# Fitting a helical minibinder to a DUF523 protein

How do you hold on to a surface that is partly greasy and partly charged? This site on a bacterial DUF523 domain-containing protein posed that problem, with leucines and alanines lying among arginines and aspartates, mostly on helices.

The target: MERILVSACLMGRRVRYDGGAKASADAVLAAWRREGRLVPFCPEVEGGLAVPRPAAEIERGLGGAAVLAGDARVLTADGSDVTAQFLAGARAALDAARADGVRLAVLKEGSPSCGALAVYDGTFSGRRVPGQGVTTALLERHGVRVFTEDQLDEAAAYLRALEP

The starting binder, 71 residues long: QSPSAEQRQDEEDIRFERYLLRRLRRDLREARASASSSEEQIRYLRHLIRQAQRWLRRLLARRARRRAAAQ

Modelled complex:
């Protein structure tokens, strides 16, 4: 049975930077939870960031691949450099994925760690640019396909292709 | 001759772990020098460094095995 890495906040855990959660009521997630497929994970907490914590963005909106390469930092709104924590969190997500043989993940869109389609642009202004979070970039480099909470039908189709 | 996809992945993974170790070691030095850092923060940084060191050793061993198998 394929296991699925999922952002802990989508499961209702209060691990977001502001101490909140983003629990999803989607039927696809509910079915996967009942099947015992879900492996909940929060890369930012596992990378050593507190709850609550200052918001963080990838500088200049350069995306997670740039962070992995050493070409961009992850900075908080108050100017603190939290790049090591984001790298460690991405690494821990990859470890968790490998431990359970995970080939797909559902991660929270818009996060500098977990965003799959867009990231904030580094100005703390609410503007987004195309790009991936640090965790998403690392996972996909290693063959773990990442979907957002808005792509659950696509994730379900991908899962069915893995389990004919 | 171009490296295989596996060889490229090994080098990327090793580069990542070395970069992560450099950043964590810097953060540990800064935490030790700071009066406001907690013992919990320092312990967690050491934990992350040990994890990254274990991964780097496994990656180097994997790379060595793949290089030997290519002979």
């Amino acid at each position: 049975m394929e296991r699925i890495l999922v952002s802990a906040c989508l499961m209702g855990r209060r691990v977001r930077y502001d101490g909140g959660a983003k629990a999803s009521a989607d039927a696809v997630l509910a079915a996967w939870r009942r099947e015992g497929r879900l492996v909940p994970f929060c890369p930012e907490v596992e990378g050593g960031l507190a709850v609550p914590r200052p918001a963080a963005e990838i500088e200049r909106g350069l995306g997670g691949a740039a962070v992995l390469a050493g070409d961009a930092r992850v900075l908080t709104a108050d100017g603190s450099d939290v790049t090591a924590q984001f790298l460690a969190g991405a690494r821990a997500a990859l470890d968790a994925a490998r431990a359970d043989g995970v080939r797909l993940a559902v991660l929270k869109e818009g996060s500098p760690s977990c965003g799959a389609l867009a990231v904030y642009d580094g100005t703390f202004s609410g503007r987004r640019v195309p790009g991936q979070g640090v965790t998403t970039a690392l996972l996909e480099r290693h063959g773990v396909r990442v979907f957002t909470e808005d792509q659950l039908d696509e994730a379900a189709a991908y899962l069915r292709a893995l389990e004919p | 001759q171009s490296p295989s996809a596996e060889q490229r992945q090994d080098e990327e993974d090793i580069r990542f772990e070395r970069y992560l170790l450099r950043r964590l070691r810097r953060d540990l030095r800064e935490a030790r020098a700071s009066a406001s850092s907690s013992e919990e923060q320092i312990r967690y940084l050491r934990h992350l460094i040990r994890q990254a060191q274990r991964w780097l050793r496994r990656l180097l061993a994997r790379r060595a095995r793949r290089r030997a198998a290519a002979q």

Every structure and binding change here was computed from predicted interfaces, and none was measured. Each step began from the best design so far and was compared with it.

## 1. R23K and L24Q

On the binder's first helix, Arg23 formed a salt bridge with target Asp81 and lay against Thr83 and Ala84, while Leu24 grazed Ala84. Predicted affinity decreased sharply. No reliable pose emerged, so keeping the positive charge was not enough, though either swap could have been responsible.

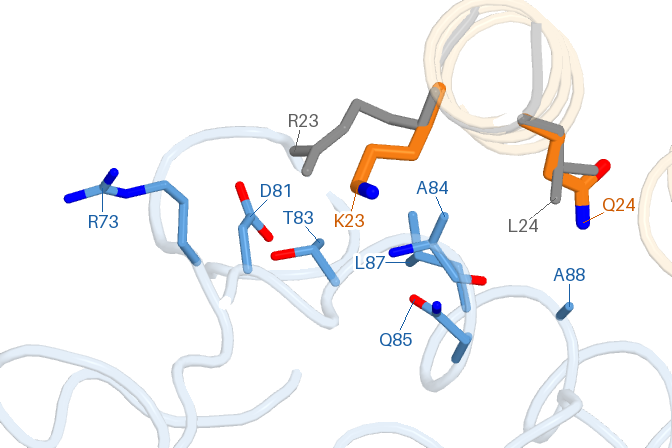
R23K and L24Q near Asp81 and Ala84, with old side chains gray, new ones orange and target residues blue. The close-ups each come from a single predicted structure, whose polar contacts are dashed; some don't hold up in repeat predictions, and the text doesn't count them.

## 2. F16Y

Binder Phe16, on the first helix, nestled among target Leu68, Leu87, Arg91 and Leu138. The swap was predicted to weaken binding. Tyrosine kept those neighbors and hydrogen-bonded to the Leu87 backbone, but perhaps that did not repay the cost of burying a hydroxyl among leucines.

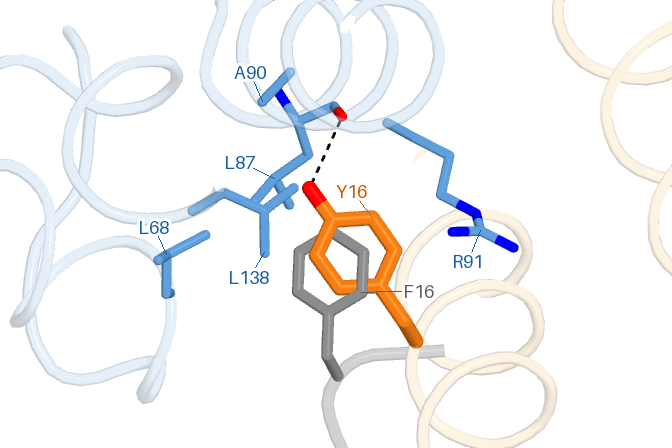
F16Y among target Leu68, Leu87, Arg91 and Leu138.

## 3. Q9Y

Earlier on that helix, Gln9 only brushed target Arg141 and His142. The variant scored far below the starting design. Its placement became uncertain, which such slight original contacts do not explain.

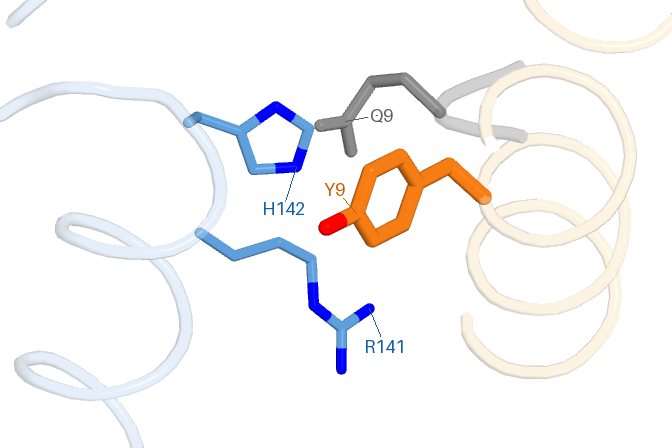
Q9Y beside target Arg141 and His142.

## 4. E17L and L24F

Binder Glu17 lay against target Arg91 in a salt bridge, and Leu24 skimmed Ala84. The pair was predicted to be severely damaging. No dependable pose remained. Leucine cannot pair with arginine's charge, but the bulkier phenylalanine may also have mattered.

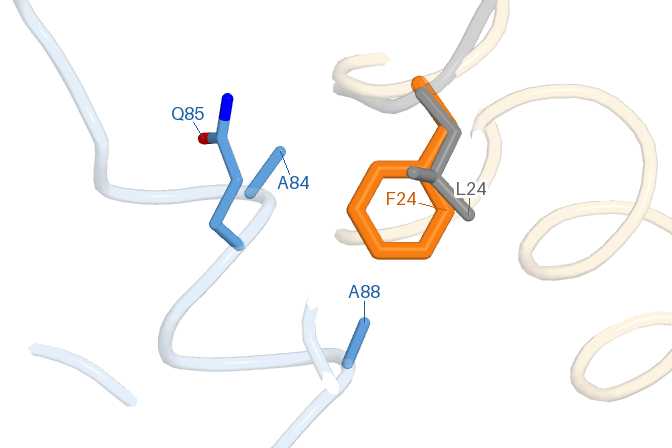
L24F near target Ala84, Gln85 and Ala88.

## 5. Y19F and R26V

On the first helix, Tyr19 rested on target Gly70 and Leu87, while Arg26 had no lasting partner. This variant underperformed badly in silico. It lacked a credible pose, and the loss of a hydroxyl could not be separated from the loss of a charge.

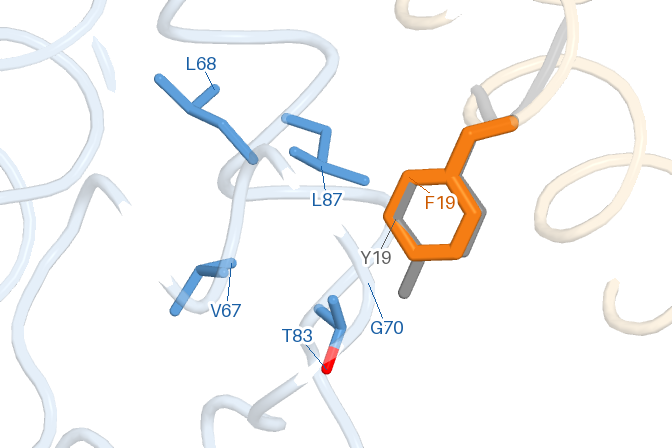
Y19F near target Gly70 and Leu87.

## 6. R58E

Arg58, on the binder's second helix, made no consistent contact with the target. Predicted affinity increased, and R58E was carried forward. Glutamate found no partner either, though binder Trp55 gained packing on target Ala92. Reducing the binder's positive charge may have helped against this arginine-bearing face.

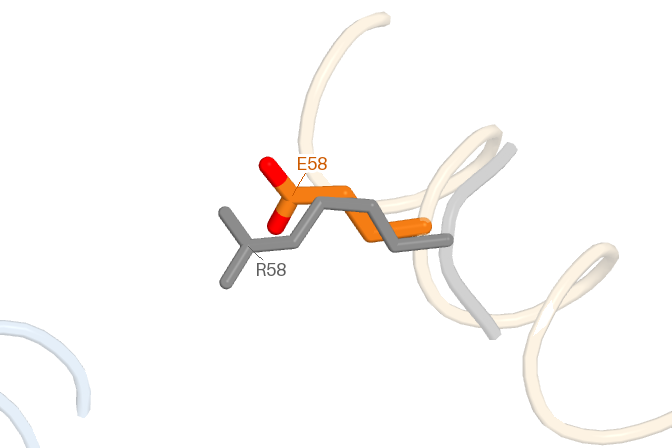
R58E, with no target residue close enough to draw.

## 7. E17N

Here Glu17, the binder's salt-bridge partner for target Arg91, was changed alone. The variant scored below the best design so far. Shorter and neutral, asparagine scarcely reached Arg91, suggesting that glutamate's charge and length were useful.

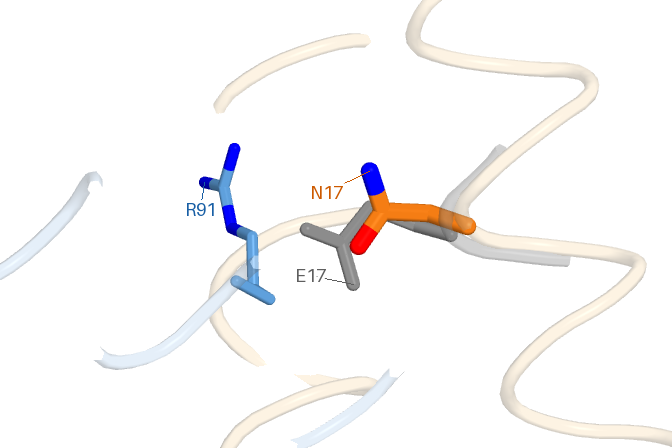
E17N beside target Arg91.

## 8. R23F and W55T

Binder Arg23 paired with target Asp81 and touched Thr83 and Ala84. Trp55, on the second helix, covered target Arg91, Ala92 and Asp95, hydrogen-bonding to the last. The swaps were predicted to weaken binding greatly. No trustworthy pose was found, and with both contact patches altered, the cause stayed unresolved.

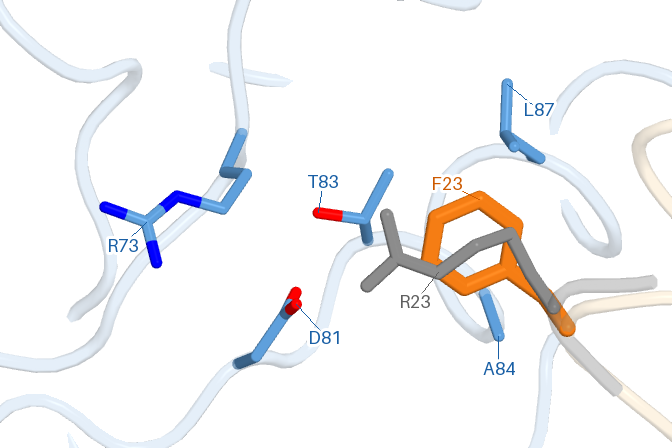
R23F near target Arg73, Asp81 and Ala84.

## 9. F16Y and L20V

Binder Phe16 sat in its leucine-lined patch, and Leu20, one turn along, pressed on target Leu87, Ala88 and Arg91. Predicted affinity decreased steeply. The pose became unreliable. Since F16Y alone had cost less, shortening Leu20 probably added to the damage.

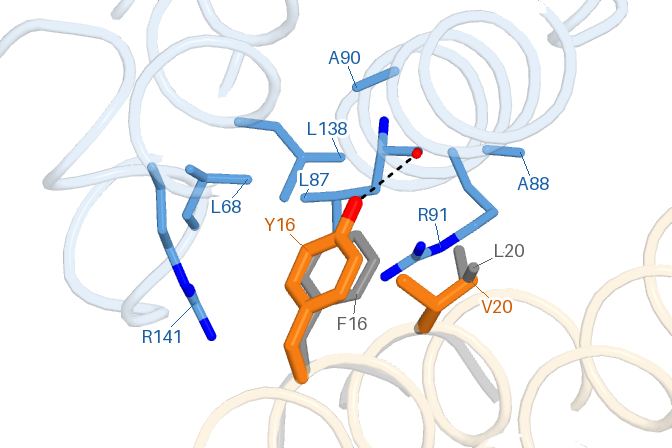
F16Y and L20V near target Leu68, Leu87, Ala88 and Arg91.

## 10. Y19F

This time binder Tyr19, resting on target Gly70 and Leu87, was the only residue changed. The variant scored far below the best design so far. Removing one hydroxyl was enough to leave the pose uncertain, implying a role that ring packing alone did not explain.

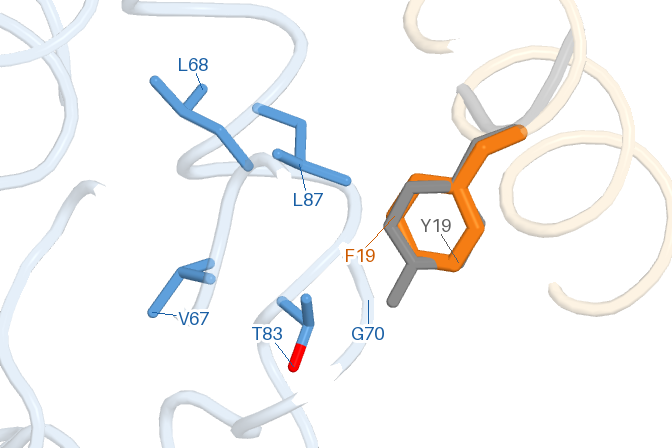
Y19F near target Val67, Leu68, Gly70 and Leu87.

## 11. D27A

Asp27, on the binder's first helix, lightly touched target Ala84 and Gln85. The swap was predicted to be advantageous and was kept. Alanine still grazed Ala84, and binder Arg23 gained packing on target Leu87. A small, helix-favoring residue may have suited this edge better than an unpaired charge.

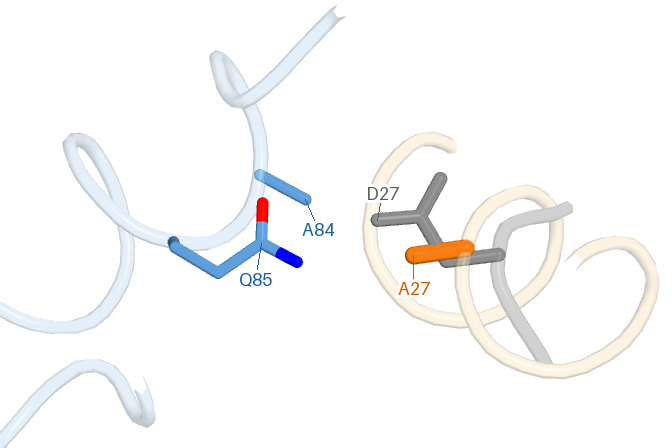
D27A beside target Ala84 and Gln85.

## 12. W55K

Binder Trp55 now lay on target Arg91 and Asp95, with a hydrogen bond to Asp95. Predicted affinity was essentially unchanged, so tryptophan stayed. Lysine formed a salt bridge with Asp95, plausibly offsetting the lost ring, though contacts also shifted along the first helix.

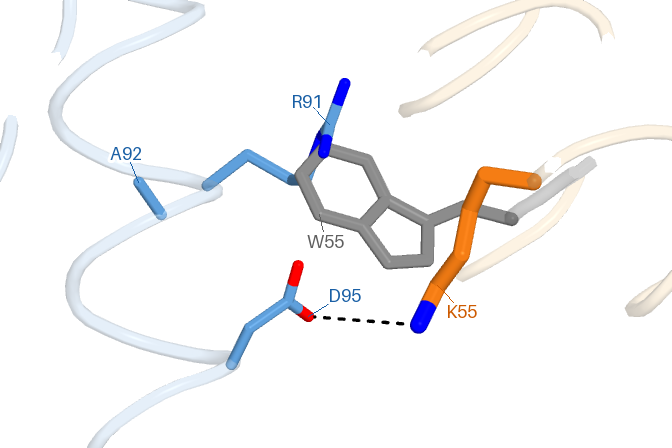
W55K near target Arg91, Ala92 and Asp95.

## 13. L48A

On the second helix, Leu48 leaned on target Gly47 and Ala88. The swap was predicted to be tolerated, without a gain, and was not retained. Alanine lost both contacts, but binder Tyr44 picked up packing and a backbone hydrogen bond at target Gly47, perhaps compensating.

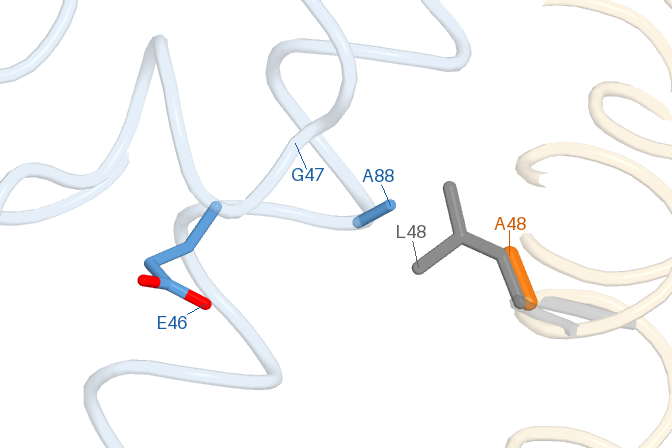
L48A near target Gly47 and Ala88.

## 14. Y44K

Tyr44, also on the second helix, touched target Glu46 and Gly48 and hydrogen-bonded to the Glu46 backbone. The variant scored about level with the best design so far, which stood. Lysine kept only the Gly48 contact, so the hydrogen bond seemed dispensable.

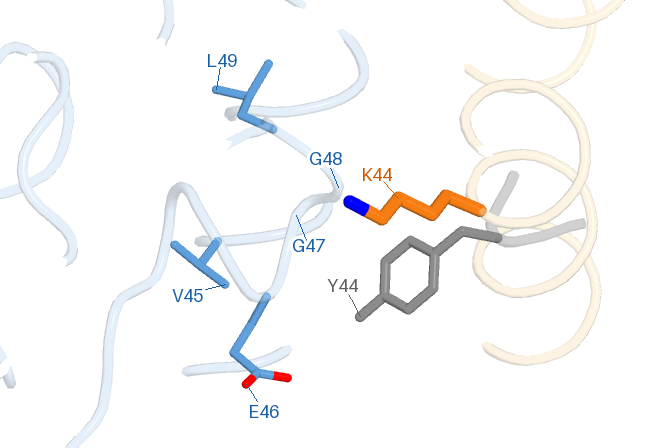
Y44K beside target Glu46 and Gly48.

## 15. Y19Q

Binder Tyr19, against target Gly70 and Leu87, became glutamine. This was predicted to be highly damaging. No convincing pose remained. Neither a plain ring nor a flexible polar group had replaced tyrosine, suggesting that the site needed ring and hydroxyl together.

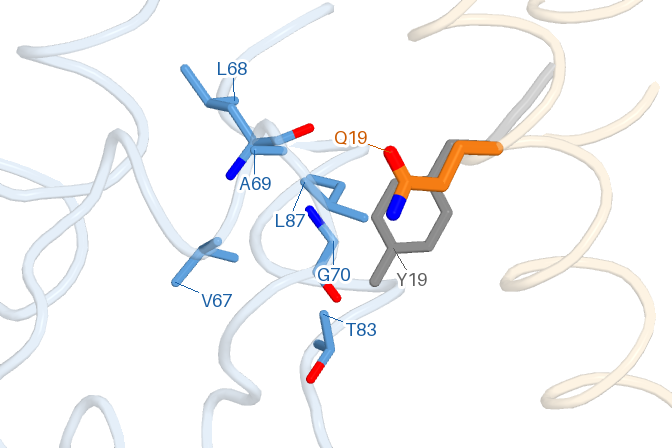
Y19Q near target Val67, Gly70 and Leu87.

## 16. R23E and L59A

Binder Arg23 bridged to target Asp81 and lay on Thr83, Ala84 and Leu87. Leu59, on the second helix, had no regular target contact. The pair outperformed the best design so far in silico, and both swaps were adopted.

Glu23 formed a salt bridge with target Arg73 and kept Ala84 and Leu87, while Ala59 made no steady contact. Binder Tyr19 gained packing on target Leu68 and a hydrogen bond to the Val67 backbone, though binder Glu12 lost target Arg141. The new charge pairing was a plausible contributor, but neither swap was tested alone.

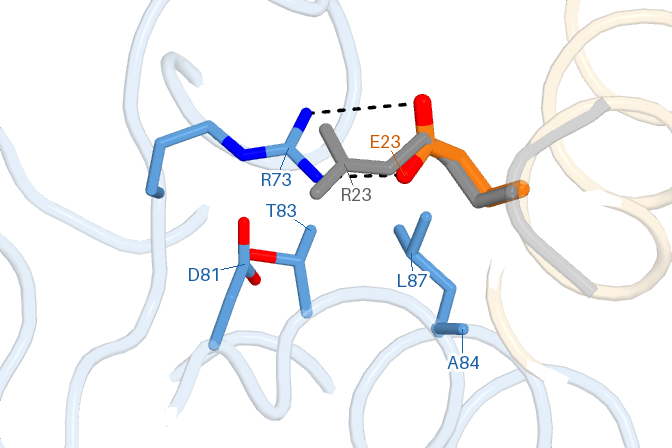
R23E near target Arg73, Asp81, Ala84 and Leu87.

## 17. R62Q

Arg62, on the binder's second helix, sat near the like charge of target Arg98. Predicted affinity held roughly steady, and arginine remained. Glutamine removed that encounter without finding a partner, so any repulsion was probably minor.

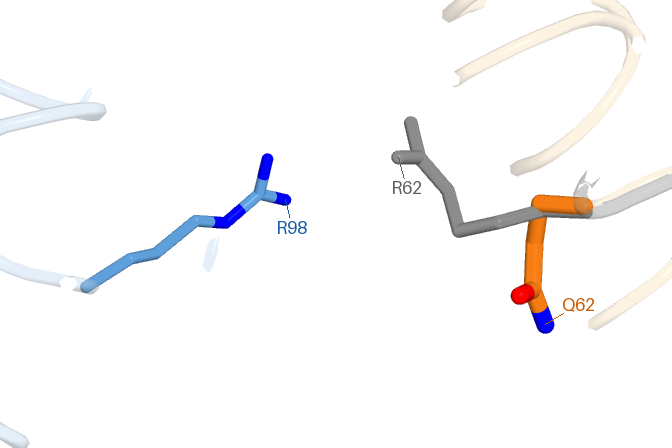
R62Q near target Arg98.

## 18. F16Y and E23N

Binder Phe16 occupied its leucine-lined patch, while Glu23 paired with target Arg73 and touched Ala84 and Leu87. The variant underperformed in silico. Tyr16 again hydrogen-bonded to the Leu87 backbone, and Asn23 kept its packing but lost the salt bridge. F16Y had already been unfavorable alone, so the bridge's value remained uncertain.

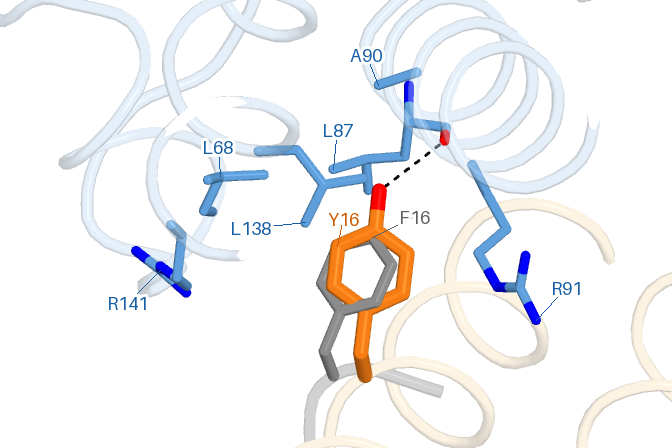
F16Y among target Leu68, Leu87, Arg91 and Leu138.

## What this target wants

The best design overall came from step 16. It carried R23E, D27A, R58E and L59A, and scored far above the start, with a confidently predicted interface.

Its sequence: QSPSAEQRQDEEDIRFERYLLRELRRALREARASASSSEEQIRYLRHLIRQAQRWLREALARRARRRAAAQ

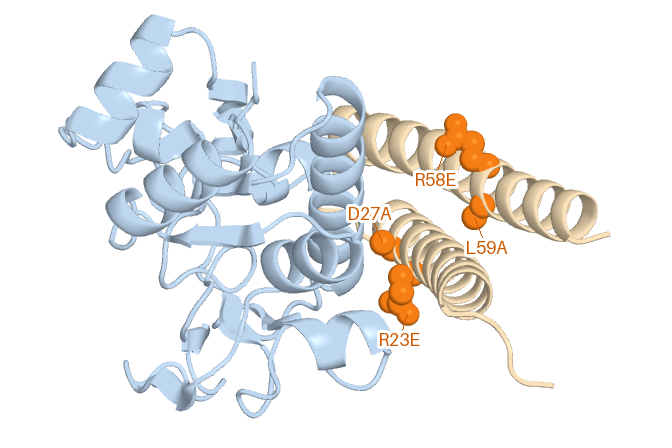
The final complex, with the target pale blue, the binder pale orange and side chains that differ from the start as orange spheres.

The predictions favored an interface carried by the binder's first helix. Phe16 suited the patch around target Leu68, Leu87 and Leu138, Tyr19 supplied a ring and a hydrogen bond to the Val67 backbone, and Leu20 probably needed its full length against Leu87 and Ala88. Beside this core, they favored acidic partners for target arginines: Glu17 for Arg91 and, less certainly, Glu23 for Arg73. Alanine at binder position 27 and glutamate at 58 helped with little or no direct contact.

The second helix was more forgiving, accepting single swaps at 44, 48, 55 and 62. On the first, the predictions argued against tyrosine at 9 or 16, shortening and neutralizing Glu17, and giving up either the ring or the hydroxyl of Tyr19.